# Reading the interface between a minibinder and a PemK/MazF toxin

Our target was a PemK/MazF family toxin from a type II toxin-antitoxin system of Alphaproteobacteria. The site spread across strands, helices and loops, with hydrophobic side chains lying among many arginines.

Here is the target: MTLEPKVGWLLNYSYLWADDHRRGDEEGIKNRPCALVTATRREGDRIVAIVVPVTHSPPADPTTAIEIPAVTKARLGLDAQRSWIICNEANVFAWPGPDLRAAAGRTPPSVWFGPLPPKLATAARQKLLGFARAGRLRQVPRTE

And here is the starting minibinder, 63 residues long: QRNRIDLGRIYIRIIEFLRRIRDRVLRRLGRRDRRRIRRLFDEIFNKVFILFLILVFQREENQ

Folding the sequences together gives this model.
Amino acid sequence: MTLEPKVGWLLNYSYLWADDHRRGDEEGIKNRPCALVTATRREGDRIVAIVVPVTHSPPADPTTAIEIPAVTKARLGLDAQRSWIICNEANVFAWPGPDLRAAAGRTPPSVWFGPLPPKLATAARQKLLGFARAGRLRQVPRTE
Amino acid sequence: QRNRIDLGRIYIRIIEFLRRIRDRVLRRLGRRDRRRIRRLFDEIFNKVFILFLILVFQREENQ
Repeated sequence: MTLEPKVGWLLNYSYLWADDHRRGDEEGIKNRPCALVTATRREGDRIVAIVVPVTHSPPADPTTAIEIPAVTKARLGLDAQRSWIICNEANVFAWPGPDLRAAAGRTPPSVWFGPLPPKLATAARQKLLGFARAGRLRQVPRTE
Repeated sequence: QRNRIDLGRIYIRIIEFLRRIRDRVLRRLGRRDRRRIRRLFDEIFNKVFILFLILVFQREENQ
């Protein structure tokens, strides 16, 4: 069974924060929803995937993040707490990689929570690109 | 069209090549210099990733 990347979807992932990685951590502390911002096309035998994390922690700098609307969270089966997509850091890995996790309560088992609205996914991608172009993007490779 | 450059493969090959160079350099250095050189390579790896990301998104915008 081949797991195909679904760009613009939220998936469950053992995300490693850039600050934790800089301190020497090699593993994420917990699983969290992450947005699959892009993946390389299937033109070769390897897919490089890029994910950004979702958190309940309000960002200190609002320009680094996009809040997920409550109606979207409800549709995706996420909790009712406010959530933000953090767009100034990312994890990068070869798809599917060992850090994908089954999302709770899915039958049959799945790593996916579901798609973000297209405009929200595009906004997250554009923010990520903007931070990259400004030299303010931190990435963590997950090569496990 | 069908001969588009495989950005993912190129990125992986560049990163693997740079890792080999880094490891060779680190083997020749004492402990204090290793930390400085490791940090320098981390900066290089991040810049390579940023370029890769920009190229991937530009390709997607032009389609």

Every structure and binding outcome here was computed, not measured. In each trial, a script mutated the running best, and the variant was compared with it.

## Helix 1 and the middle of helix 2

We began with G8->A, which gave a better predicted binder and was kept. In binder helix 1, glycine had only grazed target T40 and V48, whereas alanine nestled against both and reached target R46 and I47. The added methyl probably filled a small gap, and alanine also favors helix formation.

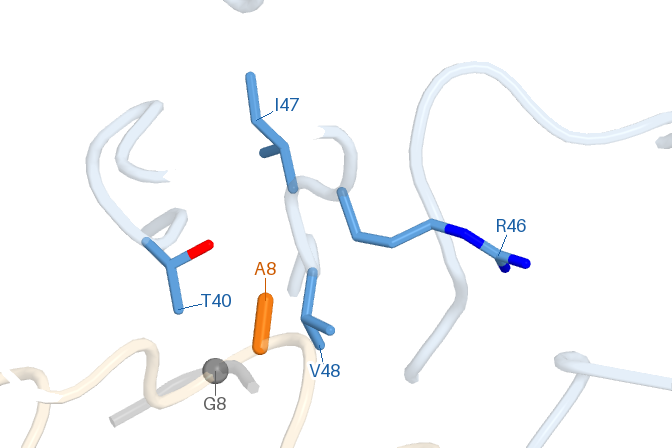
G8->A beside target T40, R46, I47 and V48, with the old side chain gray, the new one orange and target residues blue. Only one of the repeated predictions is pictured each time, with dashes for its possible hydrogen bonds; the text counts only contacts that most of the models share.

Next came K47->R + I50->Q in helix 2, a better predicted binder that became the running best. Isoleucine had rested on target A132. Glutamine kept that contact, added target G135 and hydrogen-bonded to the backbone of target L137. The new arginine just brushed G135, where lysine had no steady partner. The hydrogen bond is a tempting explanation, but the mutations were not separated.

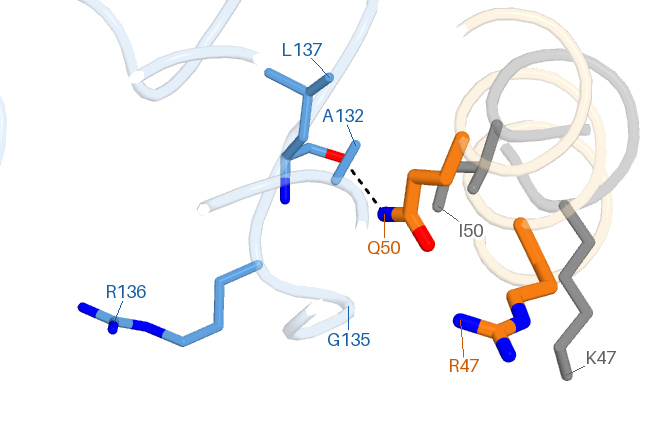
K47->R + I50->Q near target A132, G135, R136 and L137.

With N46->D, the design became a better predicted binder, and this mutation was carried forward too. Like asparagine, aspartate lay against target R138 and hydrogen-bonded to the backbone of target Q139. It also formed a salt bridge with target R22, so the likely benefit was a complementary charge in nearly the same shape.

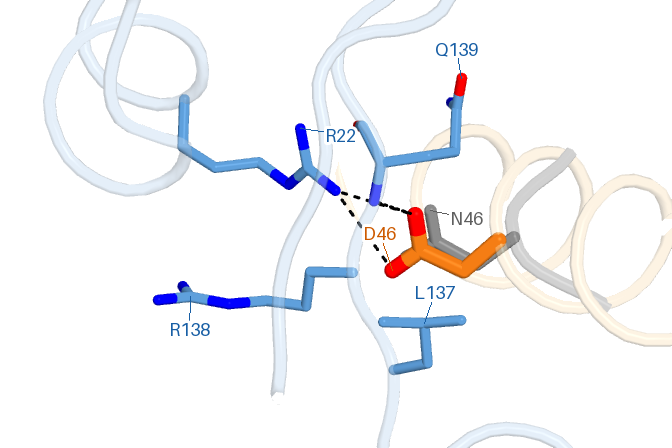
N46->D among target R22, L137, R138 and Q139.

## Helix 1 and the chain ends

I12->V made neither a better nor a poorer predicted binder, so isoleucine stayed. It had packed against target R46 and V48, while the shorter valine only skimmed target R42 and V48. New contacts from binder D6 and R9 to target R42 may have compensated.

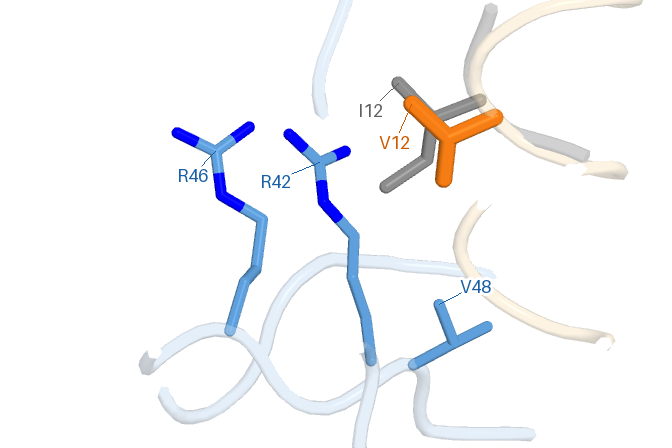
I12->V with target R42, R46 and V48.

The trial of L7->F + F57->Y + E60->D produced a poorer predicted binder. Binder position 7 lost its faint touch on target E43. Near the end of helix 2, tyrosine still lay against target R125 and L129, but hydrogen-bonded to target T38 where phenylalanine had packed on it. Aspartate retained glutamate's salt bridge to R125 without its hydrogen bond to T38. Shorter reach or a hydroxyl in a greasy spot could have hurt, though no mutation could be singled out.

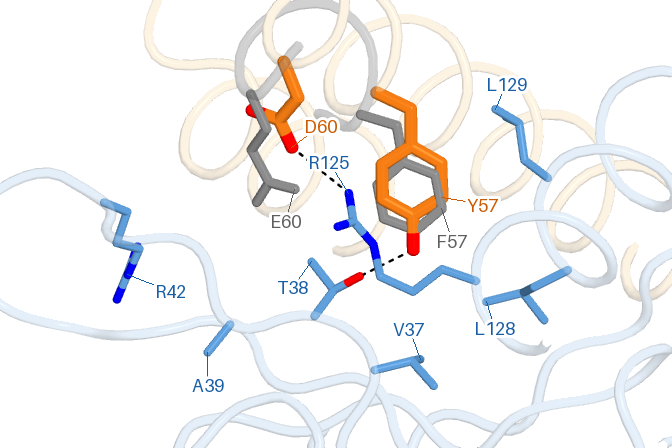
F57->Y + E60->D near target T38, R125, L128 and L129.

L7->Y + R47->N came out as a poorer predicted binder. Leucine had lightly touched target E43, and arginine target G135, while neither replacement found a steady partner. Binder R19 also left target P141. These modest changes did not clearly explain the result.

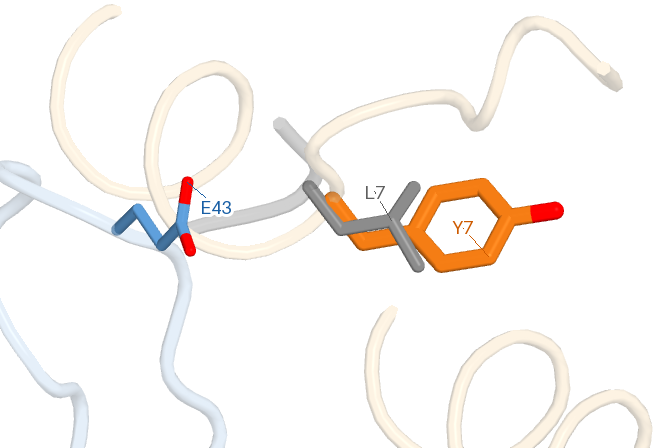
L7->Y with target E43.

After R2->P + E43->R + R59->Q, we had a comparable predicted binder, and the running best stood. Binder positions 2 and 43 had no lasting target contact before or after. Glutamine gave up the salt bridge from binder R59 to target E43, which suggests that this pairing mattered little.

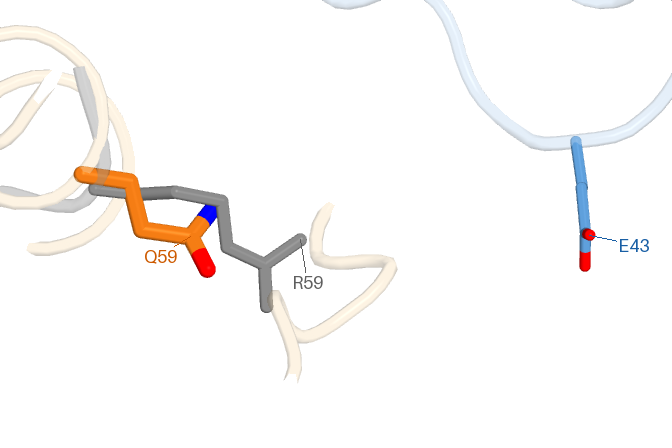
R59->Q with target E43.

## Along the face of helix 2

Q50->Y made a far poorer predicted binder. Glutamine had fitted against target A132, G135 and L137, hydrogen-bonding to the L137 backbone. Tyrosine lost that bond and lay on target L129, A132 and R133. Binder D46 also lost its hold on target R138 and Q139. The bulky ring apparently disturbed the polar contacts along this stretch, which glutamine's slender amide could support.

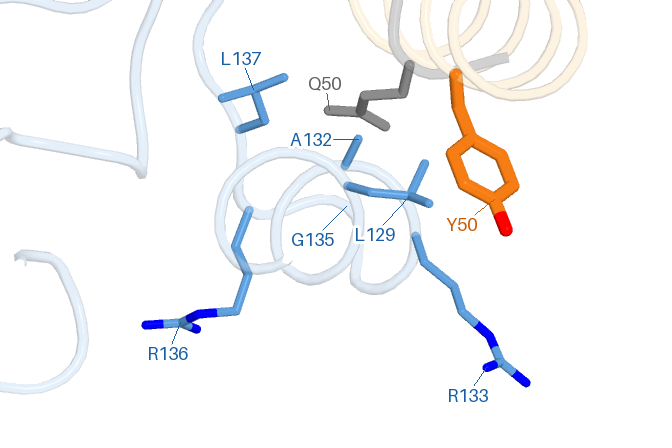
Q50->Y among target L129, A132, R133, G135 and L137.

From F52->L we got a poorer predicted binder. Phenylalanine had sat firmly on target T40 and V48, and leucine scarcely reached them. Hydrophobicity alone seemed insufficient here without the size of an aromatic ring.

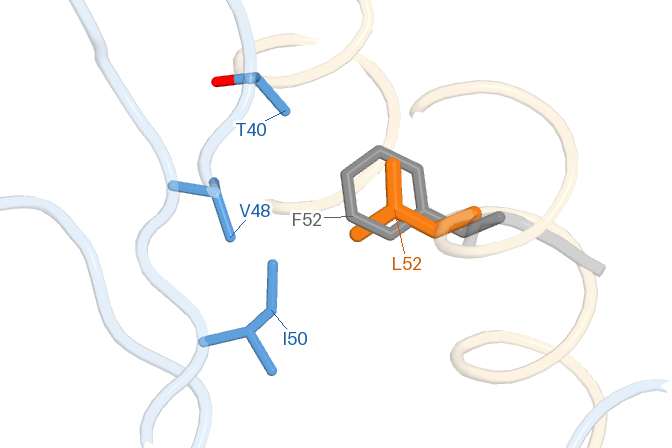
F52->L beside target T40, V48 and I50.

The pair I54->Y + E60->L yielded a much poorer predicted binder. It could not be placed reliably on the target, so its contacts were unknown. Previously, isoleucine had packed against target L129, A132 and R133, while glutamate hydrogen-bonded to target T38 and paired with target R125. Leucine can make neither polar interaction, and tyrosine may have crowded the target helix, but either explanation is conjecture.

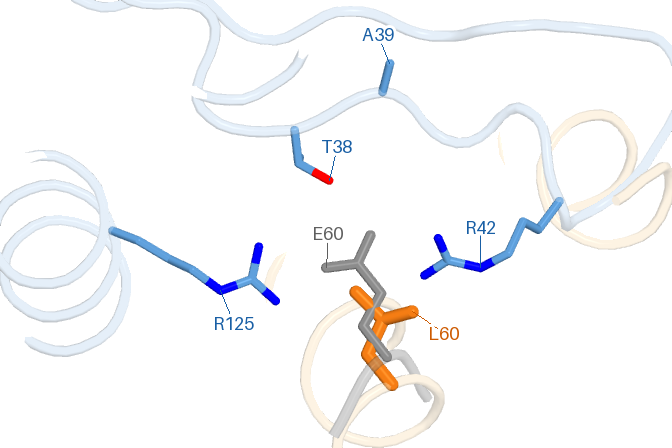
E60->L, with the variant laid onto the earlier design's pose, near target T38, A39, R42 and R125.

D6->P + D46->P was a far poorer predicted binder, also without a trustworthy placement. Binder D6, in a loop, had leaned on target E43, and binder D46 had engaged target R22, R138 and Q139. Proline at 46 removed the charge and plausibly distorted helix 2, since it lacks a backbone amide hydrogen. The other proline may have contributed as well.

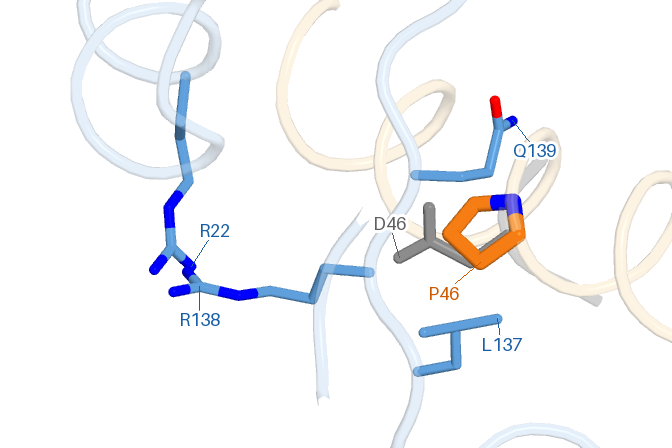
D46->P with target R22, L137, R138 and Q139.

Then D42->F + F45->S + L53->V gave a better predicted binder, our new running best. At binder position 42, phenylalanine covered target H21 as well as R22, which aspartate had already touched. At 45, a ring that hardly met target Q139 gave way to a serine that hydrogen-bonded to it through both backbone and side chain. Valine traded leucine's contact with target L128 for L129 and A132. Meanwhile, binder Y11 settled onto target V92 and Q139, hydrogen-bonding to the latter. Perhaps serine made room for it, though the credit belonged to the mutations together.

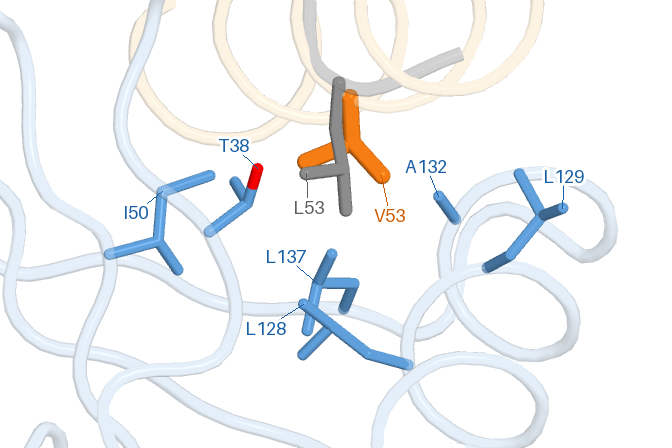
L53->V among target T38, I50, L128, L129, A132 and L137.

D6->H + S45->H led to a poorer predicted binder. Binder position 6 went from no steady contact to a glancing one with target E43. Histidine at 45 lost serine's hydrogen bonds to target Q139, and binder Y11 let go of target Q139 and V48. That pattern supported the case for a small polar residue at 45, without isolating it.

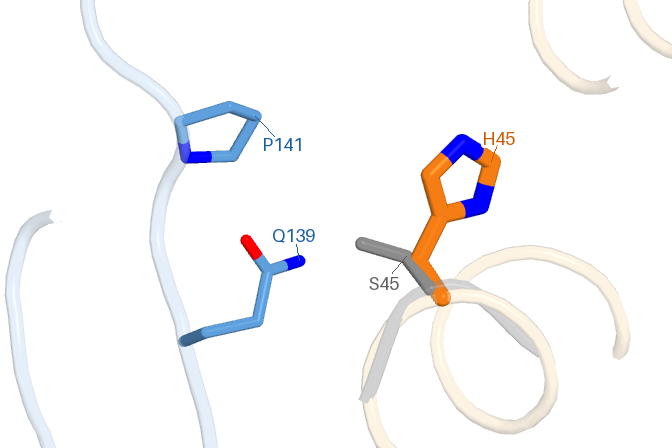
S45->H beside target Q139 and P141.

## Where the helices meet the target's strands

Y11->E + I12->Y turned the running best into a far poorer predicted binder. Tyrosine at 11 had spanned target V48, V92 and Q139, whereas glutamate formed a salt bridge with target R42. The new tyrosine at 12 met target V48 and V92, where isoleucine had met R46 and V48. Binder A8 also came off target T40 and V48. Helix 1 seems to have shifted, at a cost the salt bridge did not repay.

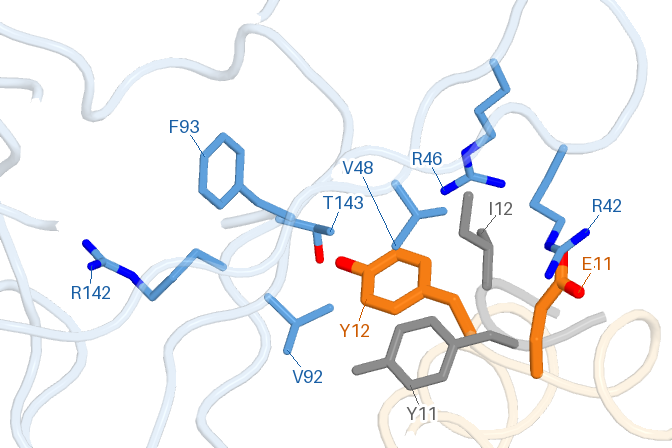
Y11->E + I12->Y near target R42, R46, V48 and V92.

R9->G left us with about as good a predicted binder and was not adopted. Arginine had no stable target contact, and glycine merely grazed target R42. Binder D6 gained contacts with target R42 and E43, while binder Y11, I12 and F52 each lost some packing. These changes may have balanced out.

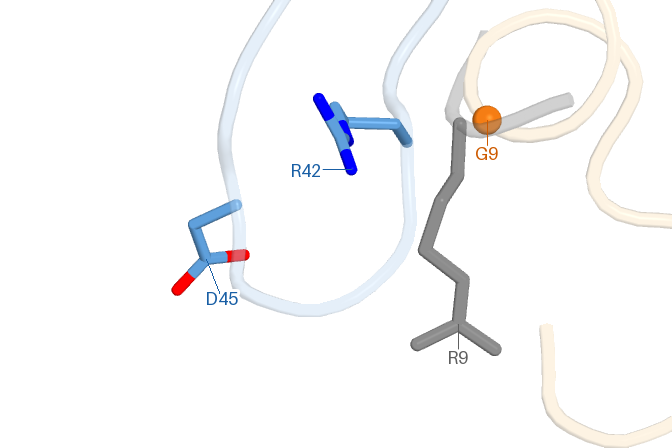
R9->G with target R42 and D45.

With R9->G + I12->V + F52->Y, the predicted binder was on a par with the running best, which stayed in place. Glycine again brushed target R42, and valine packed there instead of on target R46 and V48. Tyrosine kept phenylalanine's contact with target I50 but not with T40 or V48. Set beside the leucine trial, this suggested that binder position 52 could accept another aromatic ring, at least in this company.

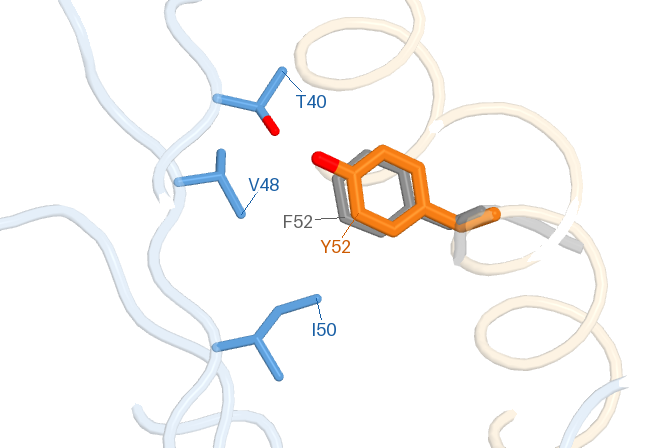
F52->Y beside target T40, V48 and I50.

## The whole interface

The overall best carried G8->A + D42->F + F45->S + N46->D + K47->R + I50->Q + L53->V. It was a far better predicted binder than the start, with a confidently modelled interface.

Here is its sequence: QRNRIDLARIYIRIIEFLRRIRDRVLRRLGRRDRRRIRRLFFEISDRVFQLFVILVFQREENQ

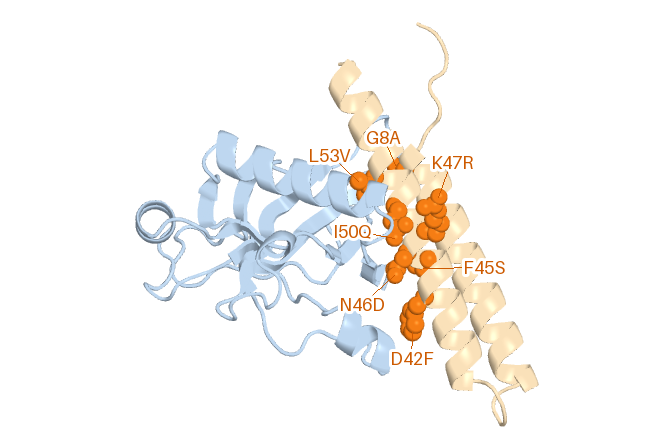
The whole final complex, with the target pale blue, the binder pale orange and side chains that differ from the start as orange spheres.

So what did this target want? The predictions favored a hydrophobic face built from both binder helices. On helix 1, that meant a small A8, an aromatic Y11 and a branched aliphatic residue at 12, gathered around target V48. On helix 2, F49 and an aromatic residue at 52 covered the target's strands, V53, I54 and F57 met the target helix from R125 to R133, and F42 lay on target H21 and R22. Binder F49 was never varied, so its role rested on modelled contacts alone.

Around that face, the predictions favored well-placed polar groups on the binder: a small S45 bonding to target Q139, the Q50 amide at the backbone of target L137, and acidic D46 and E60 facing target R22 and R125, respectively.

They disfavored tyrosine at binder position 50 and leucine at 52. With less certainty, because the mutations came in groups, they also argued against proline within helix 2, bulk at 45 or 54, an acid at 11 paired with a ring at 12, and shortening or neutralizing the glutamate at 60.